# Reviewing an antibody Fv against an Enterococcus faecalis DUF5067 protein

Target, a DUF5067 domain-containing protein: MTVPDGVLKITEFQKGTSFDGKPIFYVLFDLTNNTKEAQDVQMLYSSFVSVSQNTGDTTEDLTYGIVNDSPIKDRIDMLNKKVNPGATVQAAYPYEFADETKPVTFTFRDSMFSMGDPIAVEEITIK

Starting Fv: VH: EVQLVESGGGLVQPGGSLRLSCAASGYTLGDFDIHWVRQAPGKGLEWIGGIDPKYGETIFSPKFKGRFTISADTSKNTAYLQMNSLRAEDTAVYYCARSVNSRLFPYWGQGTLVTVSS VL: DIQMTQSPSSLSASVGDRVTITCRASSSIFDGYLHWYQQKPGKAPKLLIYSTSKVPSGVPSRFSGSRSGTDFTLTISSLQPEDFATYYCQQSFKGVTFGQGTKVEIK

Co-folded model of the target and the binder:
Amino acid sequence: MTVPDGVLKITEFQKGTSFDGKPIFYVLFDLTNNTKEAQDVQMLYSSFVSVSQNTGDTTEDLTYGIVNDSPIKDRIDMLNKKVNPGATVQAAYPYEFADETKPVTFTFRDSMFSMGDPIAVEEITIK
Amino acid sequence: EVQLVESGGGLVQPGGSLRLSCAASGYTLGDFDIHWVRQAPGKGLEWIGGIDPKYGETIFSPKFKGRFTISADTSKNTAYLQMNSLRAEDTAVYYCARSVNSRLFPYWGQGTLVTVSS
Amino acid sequence: DIQMTQSPSSLSASVGDRVTITCRASSSIFDGYLHWYQQKPGKAPKLLIYSTSKVPSGVPSRFSGSRSGTDFTLTISSLQPEDFATYYCQQSFKGVTFGQGTKVEIK
């Protein structure tokens, strides 16, 4: 996905468990900052992507998952850093499932704090 | 079982120095960040800072940057808080806590009391 | 820095009461970065609620969390004798900041 403020490339999904034993998935991605200032990686990612699940009765927005998974700690820690203008970083965003048996909906937007319609909506089954 | 045990607290004179230890067991120190949080008697919780023990990277609350340093020795599975130029307002119980990926603290030590008094 | 303003500073309540504690953030934070702790005298804080509304295993279902904008709320639906404690919110979105605490006392 390429938008005026950056490039987001989702490279992989992985499953895991939370610090509390609940089901988690990770979104591994490459993120390029095309703005004129250093940007918080998590803020820039979240400006492009929101994630939800339809659980049957409700649509649940998924939030940042809390994990003990040390094998990808460096990618998760990247969320706490800033990406400089023109630079690309490799990161991962953990989410706690609302329902592990159901697909996940990714909603993509084209700018930071965009109030307009999404540029894409994808429903993905995490395997 | 994950355990964190603080030690090294005690009575110290104003202007003095003290090093606190946080001994970790039940996991490998380098796998998770360690943070220090203090609580003055009858007061609330106050974050000091933390360390990624694998790389030695630290972060501090702006209030404490410069007077306090945080270090880790992965061979001893232990993190440290070095406190210098101590003042009476530094009197508190000092906790170490293990964070996970959001500076959430599911695991805390029991605390060690530091009293700064002439 | 993100300031966390807790209210009330203290309250008195009876067993069985519904208790609500509010924590206001000085700027917007994501749900995954707001947490609540319970602390009893002489003890370390204990994680009570994480990521605004998620309840760890072993925490009673009478505890719940929610938000409205920058106002985050901890609710105890029916106060029990063991719930008399001090409660802290914590943000971890930019550094770490705790609220000043709310002491819940027996009426």
């Amino acid at each position: 996905m390429t938008v005026p403020d950056g490039v987001l490339k989702i490279t992989e999904f992985q499953k895991g468990t939370s610090f509390d034993g609940k089901p988690i998935f990770y979104v591994l991605f490459d993120l390029t900052n095309n703005t004129k200032e250093a940007q918080d990686v998590q803020m820039l990612y979240s400006s492009f992507v929101s994630v939800s699940q339809n659980t049957g009765d409700t649509t649940e927005d998924l939030t940042y998952g809390i994990v003990n998974d040390s094998p990808i700690k460096d990618r998760i820690d990247m969320l706490n850093k800033k990406v400089n203008p023109g630079a690309t970083v490799q990161a991962a965003y953990p989410y706690e499932f609302a329902d592990e048996t159901k697909p996940v909906t990714f909603t993509f937007r084209d700018s930071m704090f965009s109030m307009g319609d999404p540029i894409a909506v994808e429903e993905i089954t995490i395997k | 079982e994950v355990q964190l045990v603080e030690s090294g607290g005690g009575l110290v004179q104003p202007g003095g120095s003290l090093r606190l230890s946080c001994a970790a067991s039940g996991y490998t120190l380098g796998d998770f960040d360690i943070h220090w949080v203090r609580q003055a008697p009858g007061k609330g919780l106050e974050w000091i800072g933390g360390i990624d023990p694998k790389y030695g990277e630290t972060i501090f609350s702006p209030k404490f940057k410069g007077r306090f340093t945080i270090s880790a020795d992965t061979s001893k599975n232990t993190a440290y808080l070095q406190m210098n130029s101590l003042r009476a307002e530094d009197t508190a119980v000092y906790y170490c806590a293990r964070s996970v990926n959001s500076r959430l603290f599911p695991y805390w030590g029991q605390g060690t009391l530091v009293t700064v008094s002439s | 820095d993100i300031q966390m303003t807790q209210s009330p500073s203290s309250l008195s309540a009876s067993v069985g009461d519904r208790v609500t504690i509010t924590c206001r953030a000085s700027s917007s934070i994501f749900d995954g970065y707001l947490h609540w702790y319970q602390q009893k005298p002489g003890k370390a804080p204990k994680l009570l609620i994480y990521s605004t509304s998620k309840v760890p295993s072993g925490v009673p279902s009478r505890f719940s969390g929610s938000r409205s904008g920058t106002d985050f709320t901890l609710t105890i639906s029916s106060l029990q004798p063991e719930d008399f404690a001090t409660y802290y919110c914590q943000q971890s979105f930019k550094g770490v900041t705790f609220g000043q605490g709310t002491k819940v006392e027996i009426k």

Every structure and binding outcome here is computed rather than measured. Numbering is sequential along each chain. Antibody residues carry HC (heavy chain) or LC (light chain), and unlabelled residues are the target's.

The site centres on a loop from Thr63 to Asn68, which CDR-H3 contacts. Phe19 offers a hydrophobic surface, helical Lys73 pairs with HC Asp33 and HC Asp52, and the light chain reaches Asp20, Gln42, Met43 and Glu96. Each mutant is compared with the baseline, the best design so far.

## 1. CDR-H3, CDR-L2 and the LC framework

The predicted affinity conferred by HC R98L and N101L with LC Y50Q and K54N trails that of the baseline.

HC Asn101 hydrogen-bonds to Tyr64 and the backbone of Gly65 and Val67, which a leucine side chain cannot do. The Fv adopts a different pose, with HC Leu101 against Gln42, Tyr64, Leu79 and target Tyr93, and HC Leu98 against Phe19. Both LC swaps give up bonds to Glu96. The new packing apparently cannot repay these losses.

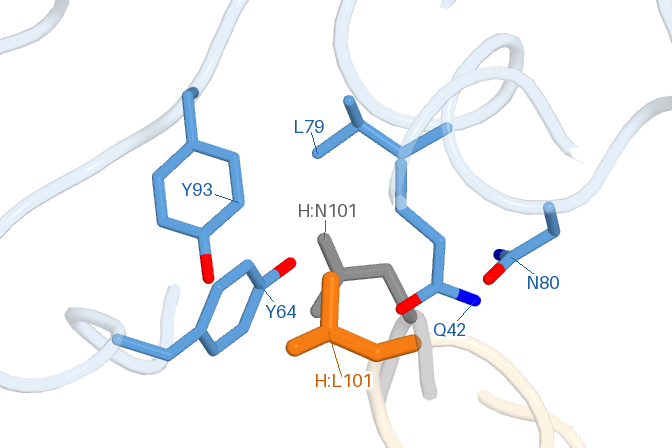
HC N101L near target Gln42, Tyr64 and Leu79, with the old binder laid onto the new pose (old side chain gray, new orange, target blue). In every panel, a dashed line is a polar contact in that particular model; the text counts only contacts that most of the models share.

## 2. CDR-H3, CDR-L1 and CDR-L2

Per the model, binding after HC L104M with LC F30S and K54N moves sharply downward, and no reliable pose emerges.

In the baseline, HC Leu104 lies against Phe19 and Ile66, LC Phe30 covers Gln42, Met43 and Ser46, and LC Lys54 forms a salt bridge with Glu96. Serine removes the ring and asparagine the charge, and either could be costly.

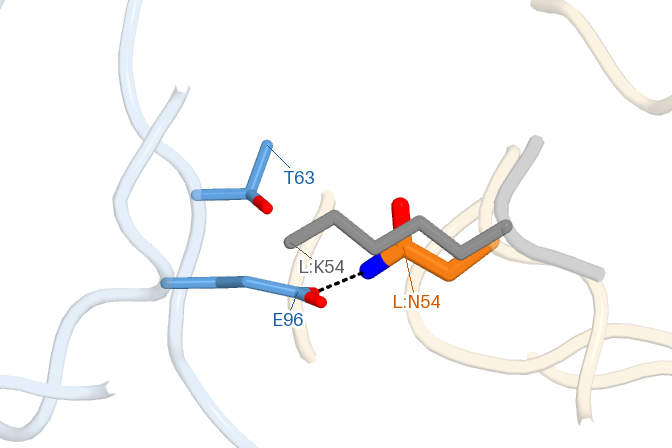
LC K54N with target Thr63 and Glu96.

## 3. CDR-H3

If you make HC V100L, predicted binding goes up greatly, and this mutant becomes the baseline.

Valine packs only against Ile66, while leucine, one carbon longer, also reaches Phe19. HC Pro106 loses its contact with Phe19 and LC Tyr50 its contact with Ile66. The net gain suggests that one side chain spanning both hydrophobic residues suits this patch.

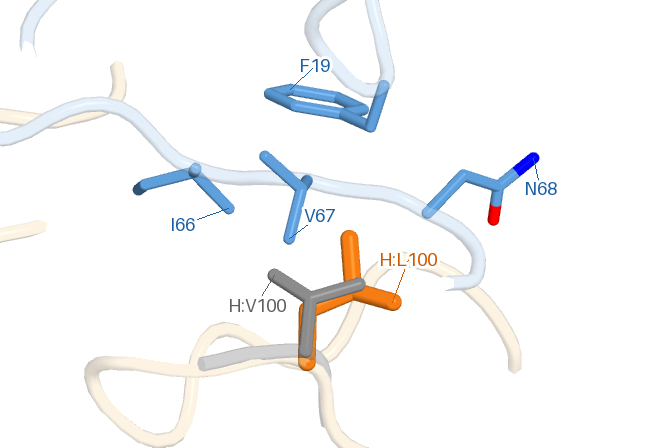
HC V100L with target Phe19 and Ile66.

## 4. CDR-H3, the LC framework and CDR-L2

HC N101T with LC Y50F and V55M is likely a major setback, and the model finds no convincing pose.

Threonine is polar but lacks the amide with which HC Asn101 bonds to the target backbone. Phenylalanine drops the hydroxyl of LC Tyr50, which in this baseline hydrogen-bonds to Asp20. LC Val55 only grazes Asp20, so the two polar losses are the more obvious suspects.

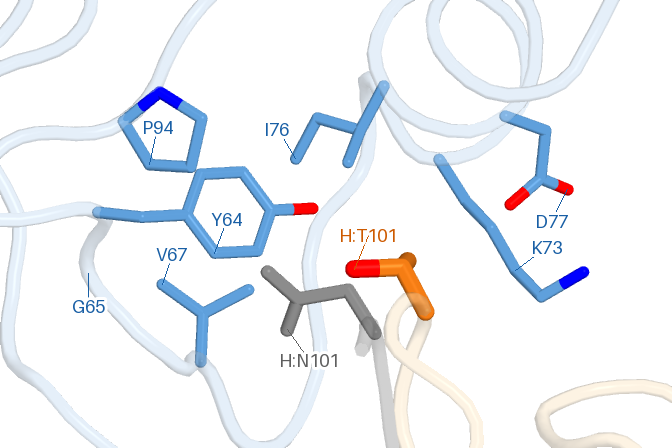
HC N101T, laid onto the baseline pose, with target Tyr64, Gly65 and Val67.

## 5. CDR-H1 and CDR-H3

If HC D31Q, N101T and L104D are engineered into this binder, the target is expected to find it a far looser partner.

The pose shifts. HC Thr101 leaves the Tyr64 loop for Ile76, Asp77 and Asn80, and HC Leu100 is displaced from Phe19 and Ile66. HC Asp104 loses Phe19 and puts a charge against Ile66, probably a poor match. HC residue 31 only brushes Lys73 in either form.

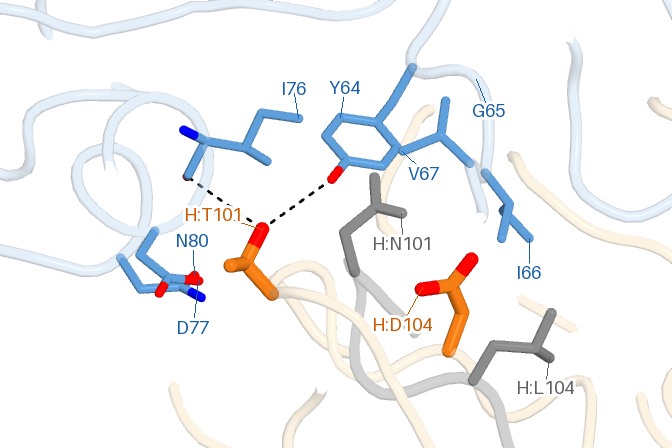
HC N101T and L104D with target Tyr64, Ile66, Ile76 and Asn80.

## 6. CDR-H1, CDR-H2 and CDR-L2

The likely effect of HC F32P and D52N with LC S51Y and K54R is that binding gets much weaker. No dependable pose results.

Proline removes the ring that rests on Asn68 and Asp69. Neutralising HC Asp52 would ease repulsion from Asp77 but forfeit a salt bridge to Lys73. Arginine keeps the charge facing Glu96, while tyrosine adds bulk where LC Ser51 skims Tyr64 and Ile66. These effects cannot be separated.

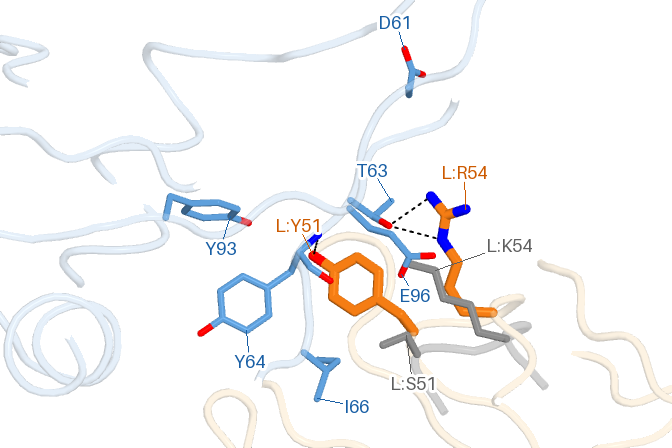
LC K54R and S51Y with target Thr63, Tyr64, Ile66 and Glu96.

## 7. CDR-L3

The predicted affinity conferred by LC F93Y roughly equals that of the baseline, so the swap is not kept.

Phenylalanine packs against Met43, whereas tyrosine makes only glancing contact with Asp40, Gln42 and Met43. That ring packing seems to be dispensable.

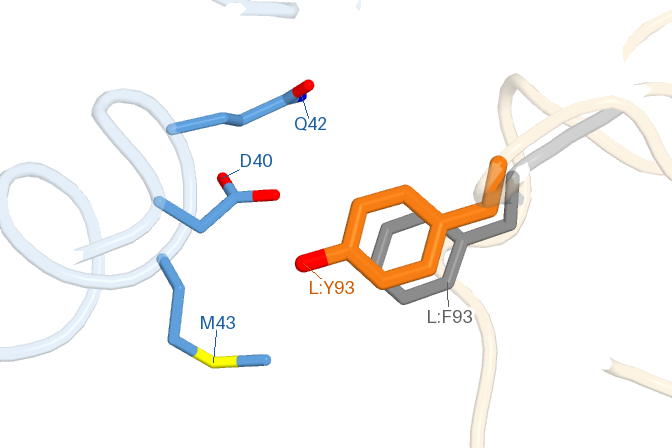
LC F93Y with target Asp40, Gln42 and Met43.

## 8. CDR-H3 and CDR-L2

Per the model, binding after HC L100I and L104F with LC K54E moves steeply downward, without a trustworthy pose.

Both leucines on Phe19 and Ile66 change shape, though they stay hydrophobic. Glutamate replaces the salt bridge to Glu96 with a like charge. Repulsion is a plausible cause, so this mutant cannot show whether isoleucine or phenylalanine would be tolerated alone.

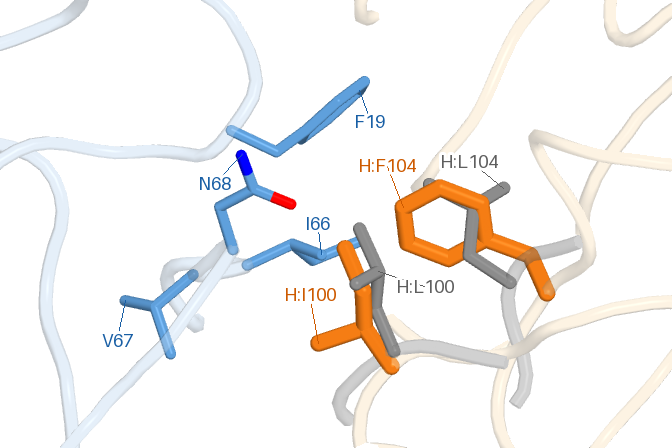
HC L100I and L104F, laid onto the baseline pose, with target Phe19 and Ile66.

## 9. CDR-H3, CDR-L1 and CDR-L2

If you make HC L100V and L104F with LC F30V and V55N, predicted binding goes far down, and the pose becomes uncertain.

Returning to valine undoes the gain of mutant 3, while phenylalanine may crowd the same patch. LC F30V also takes the ring off the helix bearing Gln42 and Met43. LC Val55 has little contact to lose.

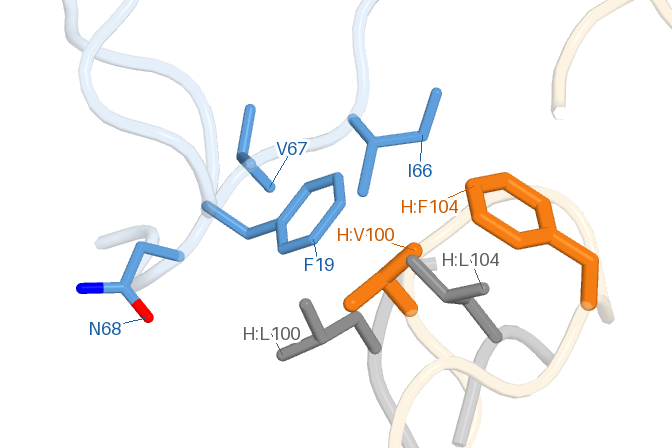
HC L100V and L104F with target Phe19 and Ile66.

## 10. The HC CDRs and CDR-L3

HC G30A, E57D and S102A with LC F93Y is likely an improvement, and all four swaps join the baseline.

HC Ala102 keeps the packing that serine has against Tyr64 but not against Ile66. HC Ala30 and HC Asp57 make no lasting contact, and LC Tyr93 only brushes Asp40 and Met43. Elsewhere, LC Tyr33 gains a hydrogen bond to Asn80. That may help, but no single swap can be credited, and LC F93Y alone is neutral in mutant 7.

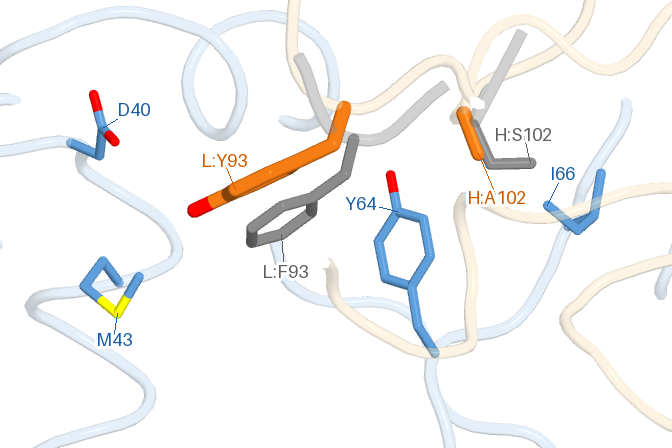
HC S102A and LC F93Y with target Asp40, Met43, Tyr64 and Ile66.

## 11. CDR-L2

If LC V55L is engineered into this binder, the target is expected to find it an essentially unchanged partner. The baseline stands.

Valine and leucine both just skim Asp20 and Lys22. At this polar edge, an extra carbon apparently finds little to pack against.

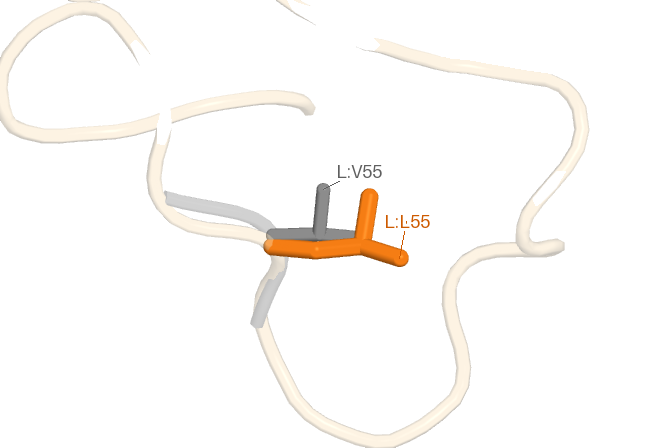
LC V55L, with no target residue close enough to draw.

## 12. CDR-H2 and CDR-H3

The likely effect of HC K54Y, N101I and A102G is that binding gets much weaker, with no credible pose.

Isoleucine cannot reproduce the side-chain hydrogen bonds of HC Asn101. Glycine removes the methyl resting on Tyr64 and may make CDR-H3 more flexible. Tyrosine takes away a positive charge near Asp74, although HC Lys54 hardly contacts it in this baseline.

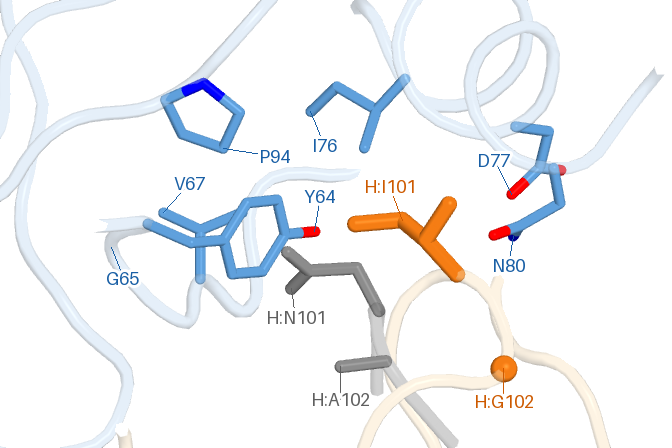
HC N101I and A102G with target Tyr64, Gly65, Val67 and Ile76.

## 13. The LC CDRs

The predicted affinity conferred by LC F30L, V55P, S57A and Y93K trails that of the baseline by a wide margin.

LC Lys93 gains a salt bridge to Asp40 and a hydrogen bond to Gln42. However, LC Leu30 retains almost none of the ring's packing, LC Ala57 loses the hydrogen bonds to Asp20, and LC Tyr33 stops packing against Tyr64. LC Pro55 stays peripheral. The new charge pair seems unable to offset these losses.

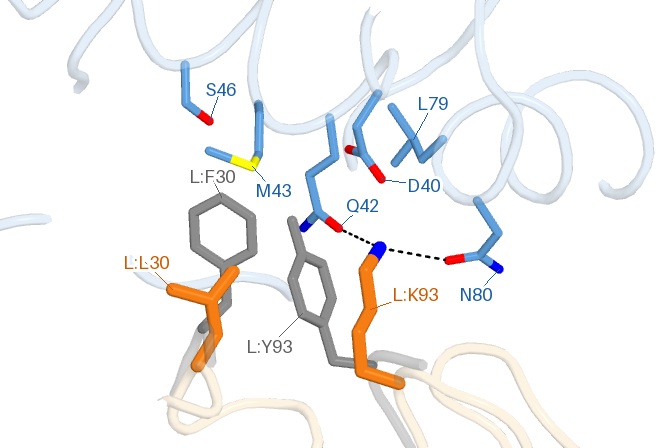
LC Y93K and F30L with target Asp40, Gln42, Met43 and Ser46.

## 14. CDR-H3, CDR-L2 and CDR-L3

Per the model, binding after HC F105L with LC V55L and S92G moves upward, and all three swaps are carried forward.

Neither HC residue 105 nor LC residue 92 steadily contacts the target, before or after, and LC V55L alone is neutral in mutant 11. Yet HC Lys54 gains a salt bridge to Asp74, and LC Tyr93 a hydrogen bond to Asp40. The smaller side chains may let the loops settle differently, though the contacts do not establish this.

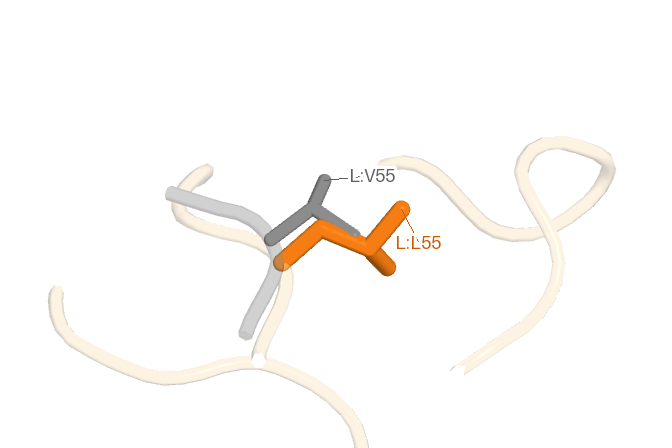
LC V55L, with no target residue near enough to be shown.

## 15. CDR-H3 and CDR-L3

If you make HC L100G, N101I and L105F with LC Y93F, predicted binding goes down sharply, and no reliable pose is found.

Glycine deletes the side chain that now spans Phe19, Ile66 and Asn68, while isoleucine removes the neighbouring amide. LC Phe93 lacks a hydroxyl for Asp40, and HC L105F reverses part of mutant 14. Stripping two adjacent central contacts is the likeliest explanation.

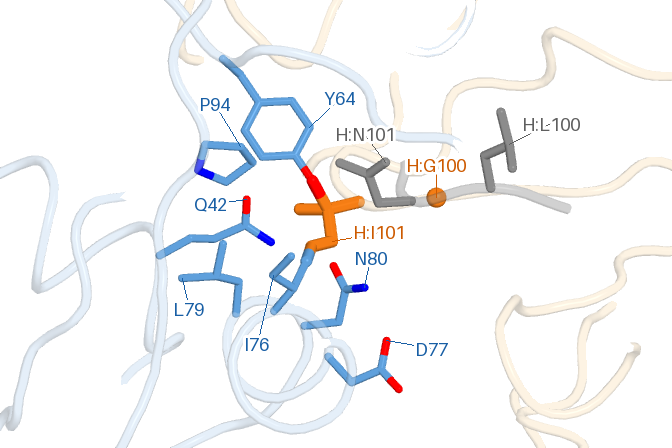
HC N101I and L100G with target Tyr64, Ile76 and Asn80.

## 16. CDR-H3 and CDR-L3

HC L100V and N101H with LC Y93F and K94S is likely a large setback.

HC His101 still hydrogen-bonds to Tyr64 and packs against it and Ile76, but misses the backbone of Gly65 and Val67. Polarity alone therefore seems insufficient here. HC Val100 reaches only Ile66, LC Phe93 loses Asp40, and LC Tyr33 loses Tyr64, so the blame may be shared. LC residue 94 stays off the interface.

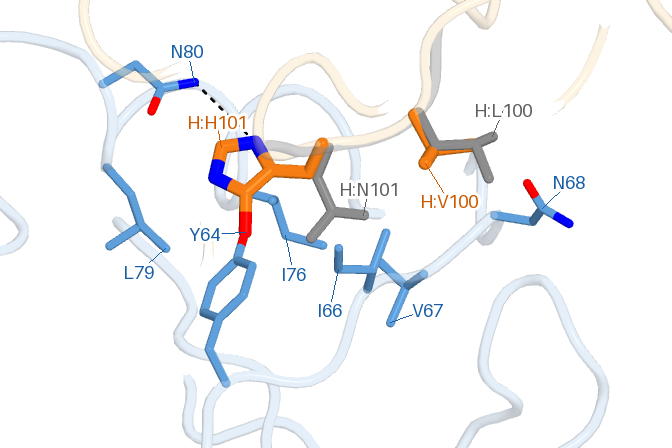
HC N101H and L100V with target Tyr64, Ile66, Val67 and Ile76.

## 17. CDR-H2, CDR-L1 and CDR-L3

If HC Y55Q with LC F30R, Y33H and Y93F is engineered into this binder, the target is expected to find it a looser partner.

HC Gln55 loses the tyrosine's hydrogen bond and packing at Asp74, and the HC Lys54 salt bridge goes too. LC Arg30 only grazes the helix. LC His33 keeps Tyr64 but drops the bonds to Gln42 and Asn80, and LC Phe93 releases Asp40. The intact CDR-H3 may limit the damage.

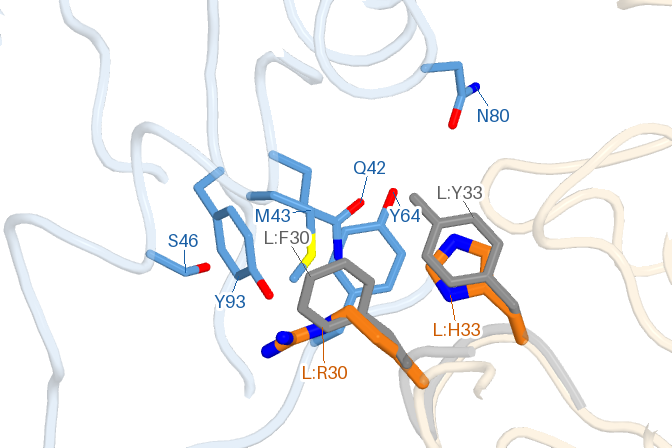
LC F30R and Y33H with target Gln42, Met43, Tyr64 and Asn80.

## What the predictions favor

Mutant 14 is the best design overall, with a confidently modelled interface and far stronger predicted binding than the start. It carries HC G30A, E57D, V100L, S102A and F105L with LC V55L, S92G and F93Y.

Final Fv: VH: EVQLVESGGGLVQPGGSLRLSCAASGYTLADFDIHWVRQAPGKGLEWIGGIDPKYGDTIFSPKFKGRFTISADTSKNTAYLQMNSLRAEDTAVYYCARSLNARLLPYWGQGTLVTVSS VL: DIQMTQSPSSLSASVGDRVTITCRASSSIFDGYLHWYQQKPGKAPKLLIYSTSKLPSGVPSRFSGSRSGTDFTLTISSLQPEDFATYYCQQGYKGVTFGQGTKVEIK

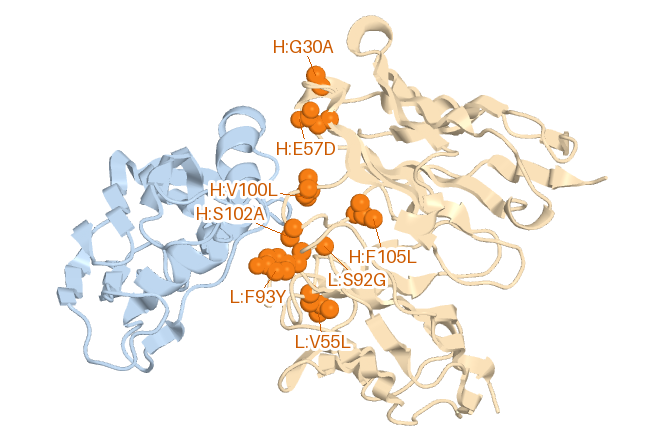
The final complex, with the target pale blue, the binder pale orange and side chains that differ from the start as orange spheres.

The predictions favor hydrophobic cover for Phe19 and Ile66. Leucine at HC 100 is the only gain traced to a single swap, and HC Leu104 and LC Tyr50 share that patch. Beside it, they favor the amide of HC Asn101 against the backbone of Gly65 and Val67. Every mutant replacing it fares worse, although each carries other swaps.

Around this centre, the favored design places aromatic LC Phe30 and LC Tyr33 against the Gln42 helix, and hydroxyls from LC Tyr50, LC Ser57 and LC Tyr93 against Asp20 and Asp40. Its charges are complementary: HC Asp33 and HC Asp52 face Lys73, HC Lys54 joins HC Tyr55 at Asp74, and LC Lys54 faces Glu96. This evidence comes from contacts and combined swaps, so it is less direct.

The predictions argue against shortening HC Leu100, putting charge on the hydrophobic patch, removing the LC Phe30 ring, or trading established hydrogen bonds and salt bridges for new contacts elsewhere.